Tuning a minibinder against a bacterial metal-dependent hydrolase

The target, a putative metal-dependent hydrolase from bacteria: MASVLVTDPRRPIGPLELPDPIRASDVARWIDEIEELPSNLRLLASQLEDDQLDVRYREGGWTVRQIVHHMADSHLNAFIRVKWALTEENPVIKDYDDRMWAELPDSTGACIGLSLDMLDTLHARWIELLVALTPTDLASPFQHPESGPTRIDATIGLYAWHGRHHLAQISALAHRQGWMAGAS

The starting design, a 90-residue minibinder: SRWRDLSPEDEALLDMFIAKQDAGEPITEEELAALKAFKDEAEAEGEVPDMSDDDFYEWLMLFVRLRRRRRWRLMASSGGFFARFRRRFR

A model of the two together, with the target as the first chain:
Amino acid sequence: MASVLVTDPRRPIGPLELPDPIRASDVARWIDEIEELPSNLRLLASQLEDDQLDVRYREGGWTVRQIVHHMADSHLNAFIRVKWALTEENPVIKDYDDRMWAELPDSTGACIGLSLDMLDTLHARWIELLVALTPTDLASPFQHPESGPTRIDATIGLYAWHGRHHLAQISALAHRQGWMAGAS
Amino acid sequence: SRWRDLSPEDEALLDMFIAKQDAGEPITEEELAALKAFKDEAEAEGEVPDMSDDDFYEWLMLFVRLRRRRRWRLMASSGGFFARFRRRFR
């Protein structure tokens, strides 16, 4: 069966799988991944030409440009949600329509350097917050209007995976297209 | 919160704990008592839920290392900036 060996381009690293229970070692590893993401994305993006940024990662999917801007939008929302969970009692956070945001002019057309710079500074502040959280803070709940109850520790895991997920979508496209110099 | 605003004495306690873990050295009864007092204060402030001493020490070790590595990275970055600034604007 040829499909057994084909990775789904929408989920190149598979679905999110969180451990149960979440351990301190899981959270520490996820914080490291979140801290490293902006430099990893910048390195990958530096290997692409400007016109390659406007190629869709799959048929019907986002362009590389839209993915980069989405990561900034998504992680900004995540940072805000963590702050609400720390400062309010089990709040219902506001979701956003990522597909509609990705079609706005700043997502379809803006220089990716804007979002790369945004991620650098956002993640720097985010890490300052995350490394200061106590075990009580990590267990703090909030309500996502679509997916229901969750906790800050699970959210950290989600966004560590989210960064890897989108980085892999871009990397897999670049590989399929033969854009990566020296790639083996 | 004591975790968010560590005193110099707390920093020294945590540095000692990390150093002994890295060296494979046992902590003394006095050192363990200091760590338990640190946990007791965190519990009193609501920073620690119902969790075992072992789980608390695991969290503590991991997060102290994360904070120390973060500070190191920020200091290394700042040093490079000042060096370049002085050469450029003599």

The site was mostly helical. One target stretch ran from Arg23 to Arg42, with nonpolar Ala24, Val27, Ala28 and Ile31 followed by acidic Asp32, Glu35 and Glu36. The other ran from Asp117 to Leu138 and included a short loop at Leu133 and Thr134. The starting binder laid its third helix across this surface, while two of its loops reached target residues 132 to 137. Every structure and every effect on binding described here was computed, and none was measured. Each candidate was made from the current lead, initially the starting design, and compared with it.

The first candidate carried Trp3Leu and Glu58Phe. In the binder's N-terminal loop, Trp3 had hydrogen-bonded to the backbone of target Ala132, while Glu58, on helix 3, only grazed target Ser25. By the model, the candidate was less likely to bind, and it was dropped. Leu3 rested on target Thr134 and Phe58 on Ser25. Leucine lacks the indole NH, and the new contacts may not have made up for that lost bond.

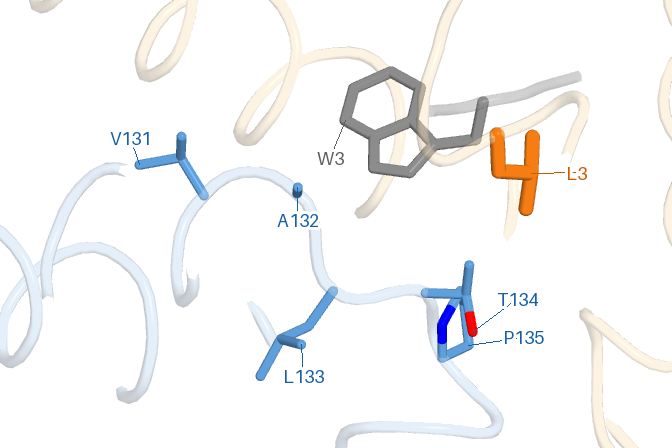
Trp3Leu near target Ala132, Leu133 and Thr134, with the old side chain in gray, the new one in orange and target residues in blue. In every panel, a dashed line is a polar contact in that particular model; a bond that most other predictions lack is treated as absent in the text.

Phe63Arg and Arg69Pro both fell on helix 3. Phe63 had nestled against target Ile31, Val131 and Leu138, and Arg69 had formed a salt bridge with target Asp32. The model made this version far less likely to bind and could not place it reliably. A charge in a nonpolar patch and a proline within a helix were each a plausible cause.

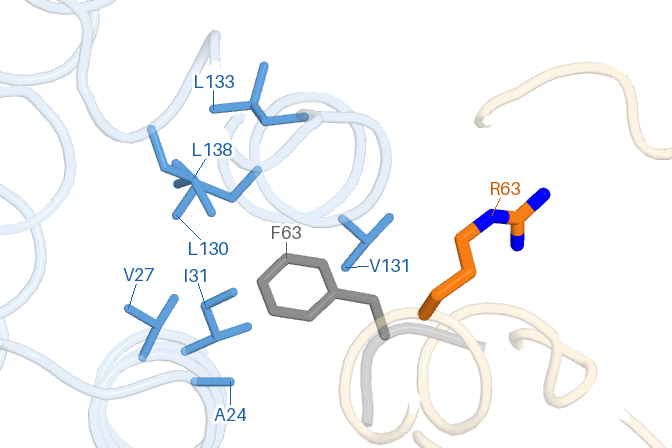
Phe63Arg among target Ile31, Val131 and Leu138.

Phe63Met changed the same nonpolar anchor, this time with Arg70Tyr. Arg70 had bridged to target Glu35 and Glu128, hydrogen-bonded to the Ala124 backbone and leaned on Ile127. Predicted binding was about as likely as before, so the current lead stayed. Met63 kept only target Val131, while Tyr70 hydrogen-bonded to Asp32 and lay against Glu35 and Ile127. Position 70 apparently could do without a positive charge.

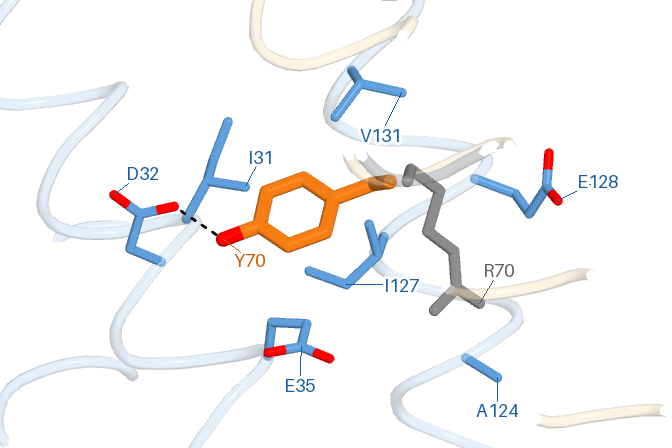
Arg70Tyr with target Asp32, Glu35, Ile127 and Glu128.

Gly46Ser came with Arg73His. Gly46, in the loop before helix 3, had bonded through its backbone to target Thr136, and Arg73 had paired with target Glu35. This candidate was less likely to bind in the model. Ser46 preserved the backbone bond, but His73 hardly reached target Glu35, and binder Arg70 lost its bridge to that residue too. Weaker pairing with the acid seemed the likelier explanation.

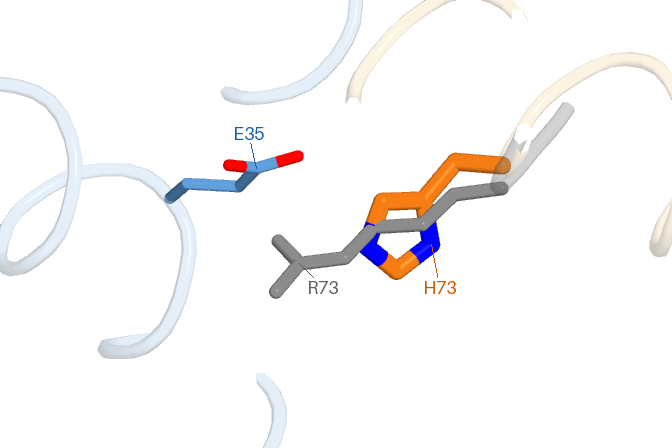
Arg73His beside target Glu35.

Another candidate combined Asp55Glu, Arg69Lys and Arg70Glu. Asp55 had just brushed target Arg23, while the two arginines had engaged target Asp32, Glu35 and Glu128. The computed result was a design less likely to bind. Glu55 made no lasting contact, and Lys69 bridged to target Asp32 and Glu35, but Glu70 put a negative charge beside Glu128. That repulsion probably outweighed what the lysine offered.

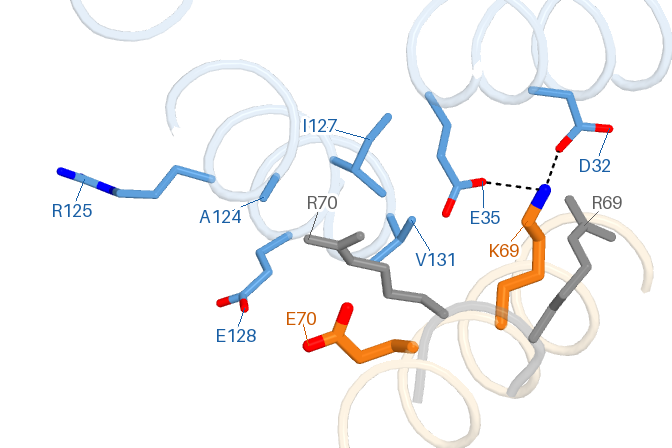
Arg70Glu and Arg69Lys facing target Asp32, Glu35 and Glu128.

Glu47Gln and Arg67Met followed. Loop residue Glu47 had bonded through its backbone to target Thr134 and Thr136, and Arg67, on helix 3, had rested on target Val131. By the model, the pair was far less likely to bind, with no dependable placement on the target. The old contacts did not explain this, since glutamine keeps the backbone and methionine can cover a valine.

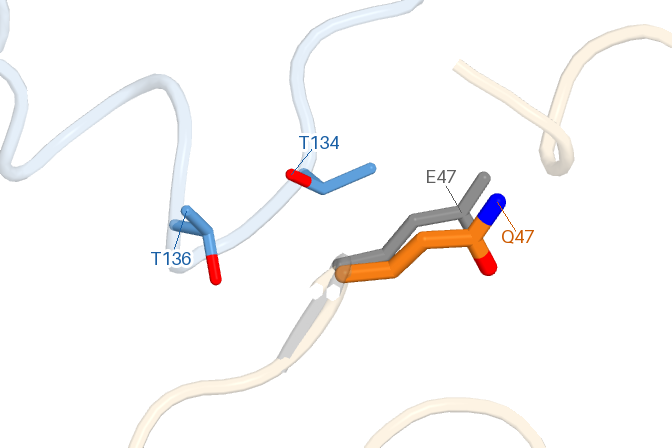
Glu47Gln next to target Thr134 and Thr136.

Arg4Lys altered a loop residue paired with target Asp137, and Leu74Val shortened a helix 3 residue that skimmed target Glu128. The candidate was predicted to be about equally likely to bind and was not adopted. Lys4 retained the salt bridge, Val74 had no stable contact, and binder Arg70 let go of target Ala124. Either positive side chain seemed adequate at position 4.

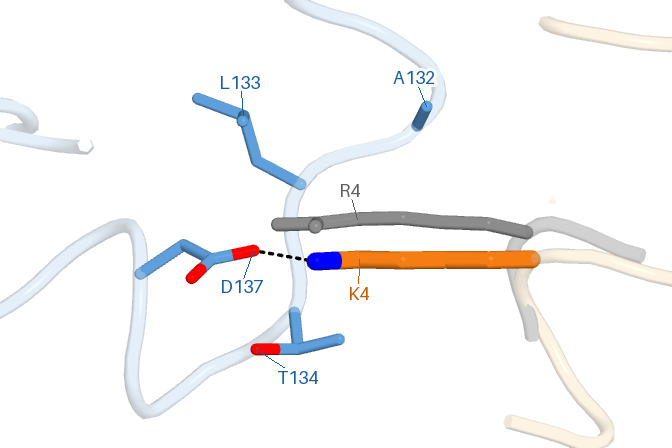
Arg4Lys near target Thr134 and Asp137.

Arg4Leu was then tried with Phe63Tyr, changing the partner of target Asp137 and the ring lodged against target Ile31, Val131 and Leu138. Binding became far less likely, by the model, and no trustworthy arrangement emerged. Leucine cannot form the salt bridge, and tyrosine would bring a hydroxyl into nonpolar surroundings. Either could have been responsible.

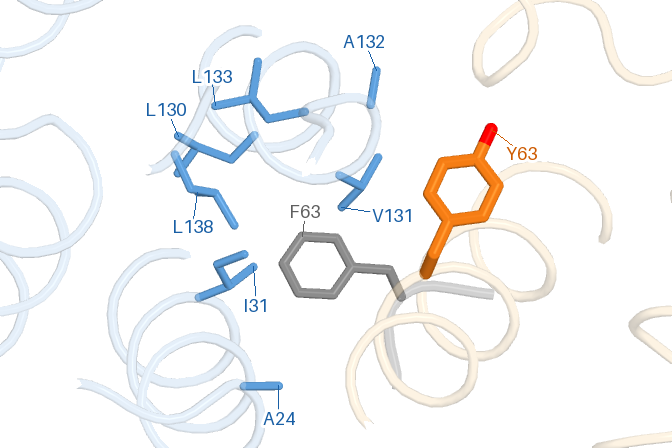
Phe63Tyr among target Ile31, Val131 and Leu138.

Trp59Phe and Arg70His put new rings on helix 3. Trp59 had covered target Thr134 and Pro135, and Arg70 had spanned target Glu35 and Glu128. The model judged this candidate more likely to bind, and it became the current lead. Phe59 kept the old contacts and added target Ala24 and Leu138. His70 hydrogen-bonded to both glutamates while still touching Ala124 and Ile127. Elsewhere, binder Phe56 met target Pro135, and binder Trp3 and Arg67 bonded to the backbones of target Leu133 and Val131, respectively. Smaller side chains may have let the helix seat better, though neither edit was tested alone.

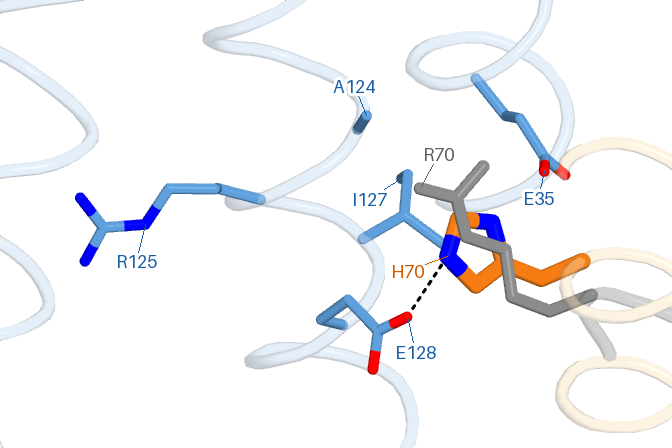
Arg70His with target Glu35, Ala124, Ile127 and Glu128.

Phe59Leu and Arg67Tyr were made on that design. Phe59 had contacted target Ala24, Thr134, Pro135 and Leu138, and Arg67 had both touched target Val131 and bonded to its backbone. The result was far less likely to bind, by the model, and its position was uncertain. Leucine may have underfilled the ring's space, and tyrosine may have been unable to reproduce the arginine's bond.

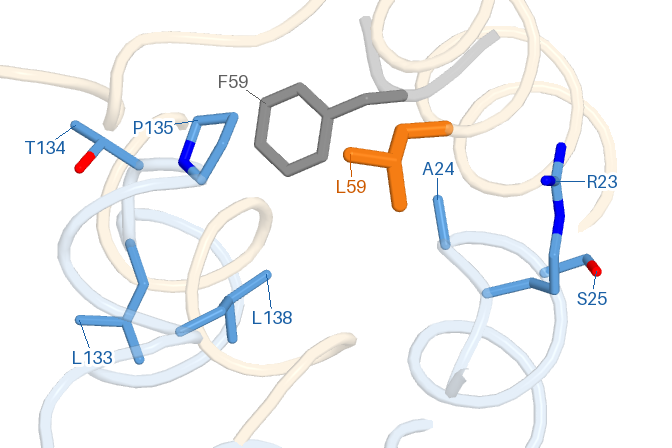
Phe59Leu, overlaid on the earlier design's pose, near target Ala24, Pro135 and Leu138.

Leu62Ala was combined with Phe81Met and Phe82Tyr, both on helix 4. Leu62 had lain over target Ala24, Ser25 and Ala28, Phe81 had touched target Thr121, and Phe82 had no consistent partner. This trio was more likely to bind in the model and took over as the current lead. Ala62 kept only target Ala24, Met81 met Asp120 and Tyr82 settled on Ala124. Binder Glu58 gained target Arg23, while binder Phe63 lost target Val131. Less bulk at position 62 or better seating of helix 4 could have helped, but the two could not be separated.

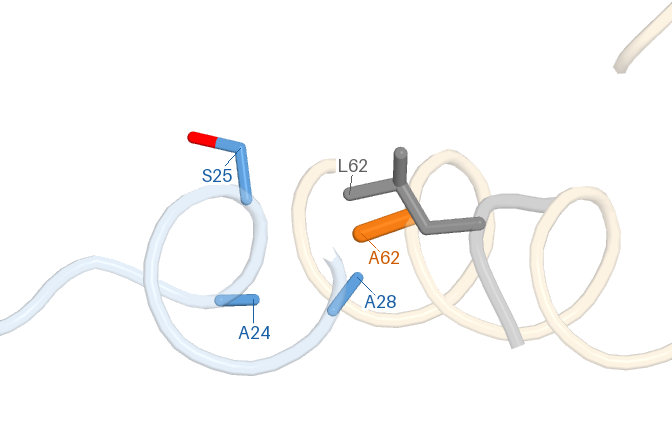
Leu62Ala opposite target Ala24, Ser25 and Ala28.

Met51Ser, Arg67Ile and Arg69His came next. Loop residue Met51 had rested on target Pro135, Arg67 had held the backbone of target Val131, and Arg69 had paired with target Asp32. The model found the candidate far less likely to bind and settled on no clear complex. A nonpolar contact, a hydrogen bond and a salt bridge were all put at risk together, so no single cause could be assigned.

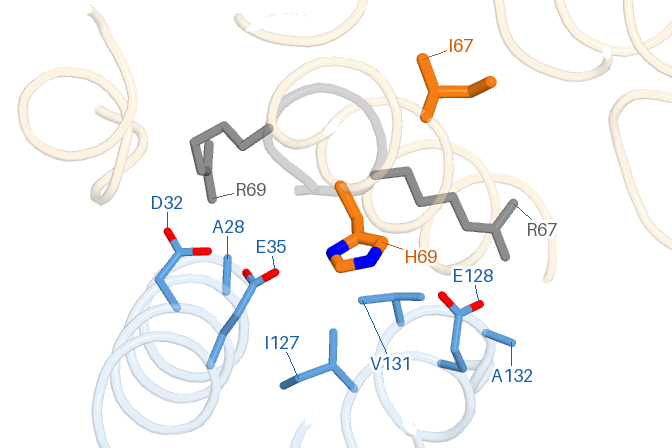
Arg69His and Arg67Ile near target Asp32, Glu35 and Val131.

Ala62Glu, Arg67Glu and Arg73Phe all lay on helix 3. Ala62 had touched target Ala24, Arg67 had bonded to target Val131, and Arg73 by now bridged to target Asp32, Glu35 and Glu36. These edits left the binder far less likely to bind, by the model, and without a credible docking position. Removing arginines and adding glutamates probably made the helix a poor match for this acidic surface.

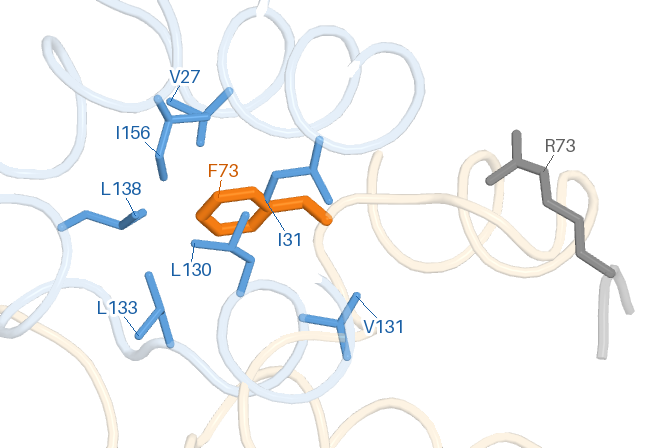
Arg73Phe, overlaid on the earlier design's pose, with target Val27, Ile31, Val131 and Leu138 drawn.

Phe63Ile and Arg73Lys each stayed within a chemical class. Phe63 now sat against target Val27, Ile31 and Leu138, and Arg73 against the acidic cluster of the target. Predicted binding was far less likely. Ile63 touched target Val27 and Ala28 but lost Ile31 and Leu138, and Lys73 bridged only to Glu35. Binder Trp3, Phe56 and Arg67 also lost contacts. The ring's reach and the guanidinium's ability to engage several acids may both have mattered.

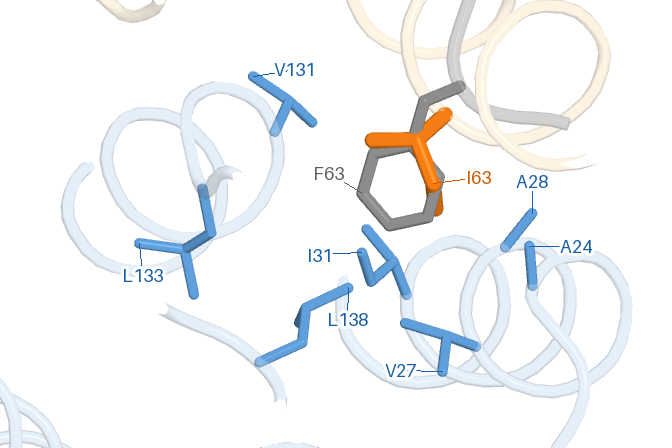
Phe63Ile among target Val27, Ala28, Ile31 and Leu138.

Phe59Leu was paired in another candidate with Leu74Lys and Phe85Leu. Phe59 had sat between target Ala24, Pro135 and Leu138, Leu74 had scarcely met target Glu128, and Phe85, on helix 4, had no persistent contact. By the model, this design was far less likely to bind, and it could not be docked with any certainty. Suspicion fell on Leu59, which replaced the only well-engaged residue of the three and had accompanied a similar loss before.

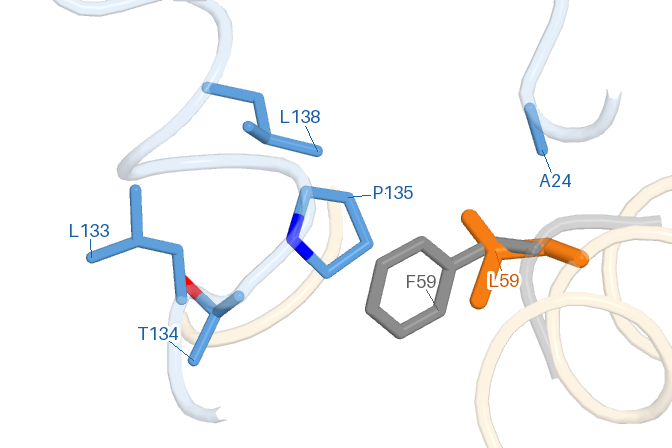
Phe59Leu near target Ala24, Thr134, Pro135 and Leu138.

Ser77Gly, in the loop before helix 4, was tried with Phe85Leu. Neither old residue had kept regular contact with the target. The candidate came out more likely to bind, by the model, and became the current lead. Gly77 still had no partner, but Leu85 lay against target Asp120 and Thr121. Binder Met81 gained target Pro38 and His123, plus a backbone hydrogen bond to Ser39. A more flexible loop, a smaller side chain or both may have helped helix 4 settle. The result also argued against Leu85 as the cause of the previous loss.

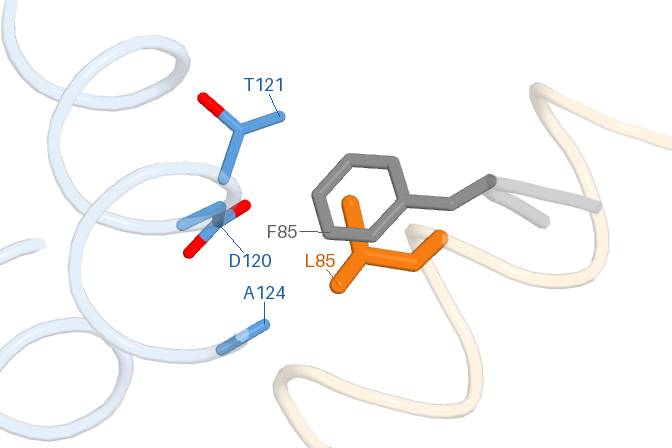
Phe85Leu beside target Asp120, Thr121 and Ala124.

Phe63Met and Leu66Ala changed neighbors on the same face of helix 3. Phe63 had contacted target Val27, Ile31 and Leu138, and Leu66 had covered target Ala28, Ile31 and Val131. In the model, the candidate was less likely to bind and was set aside. Met63 shifted to target Ala28, Ile31 and Val131, while Ala66 made only glancing contact. Since Met63 had been tolerated in an earlier pairing, the lost leucine bulk was the likelier cause, although the background had changed.

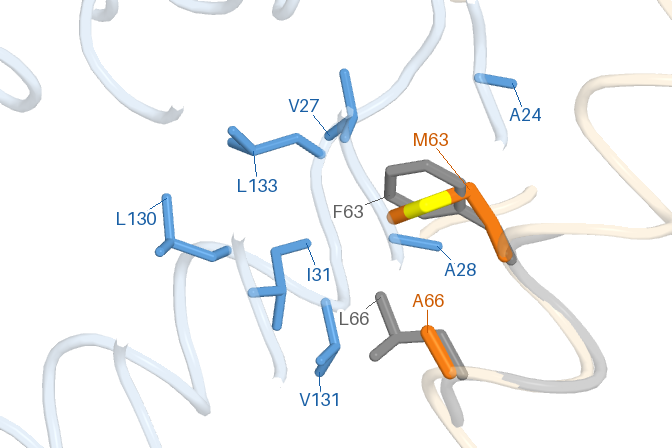
Phe63Met and Leu66Ala against target Ala28, Ile31 and Val131.

The best design overall carried Trp59Phe, Leu62Ala, Arg70His, Ser77Gly, Phe81Met, Phe82Tyr and Leu85 in place of Phe85. By the model, it was far more likely to bind than the starting design, and its interface was predicted with confidence.

Its sequence: SRWRDLSPEDEALLDMFIAKQDAGEPITEEELAALKAFKDEAEAEGEVPDMSDDDFYEFLMAFVRLRRRHRWRLMAGSGGMYARLRRRFR

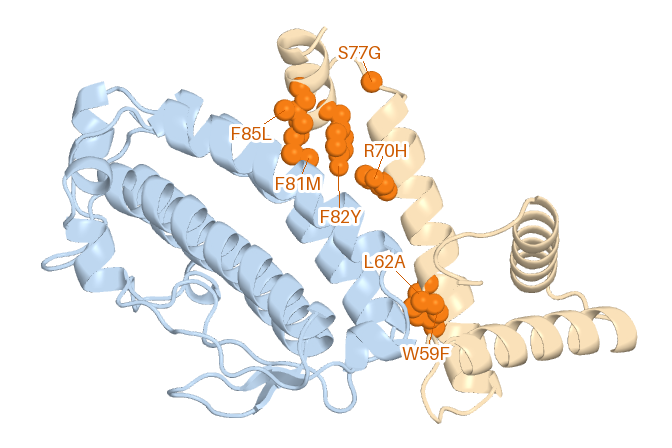
The whole final complex, with the target in pale blue, the binder in pale orange and the side chains that differ from the start as orange spheres.

The predictions favored a nonpolar center on binder helix 3, with phenylalanines at 59 and 63 and leucine at 66 covering target Ala24, Val27, Ile31, Val131, Pro135 and Leu138. Alanine sufficed at 62. Beside that center, they favored arginines at binder 69 and 73 facing target Asp32, Glu35 and Glu36, and a hydrogen-bonding residue such as histidine at 70, between target Glu35 and Glu128. Every candidate that replaced binder Arg67, which bonded to the target Val131 backbone, fared far worse, though always alongside other edits.

At the edges, the favored design kept binder Trp3 on the target's loop, a positive residue at 4 for target Asp137, and the backbone of binder 46 to 48 bonded to target Thr136. Binder Asp55 and Glu58 paired with target Arg23. On helix 4, Met81, Tyr82 and Leu85 covered the surface around target Asp120, Thr121 and Ala124, while binder Arg84 and Arg88 paired with target Asp120 and Asp117. With the caution that edits were always tested in groups, the predictions argued against polar or branched replacements at binder 63, shrinking Phe59 or Leu66, proline in helix 3, replacing Arg73, and negative charge facing the target's acids.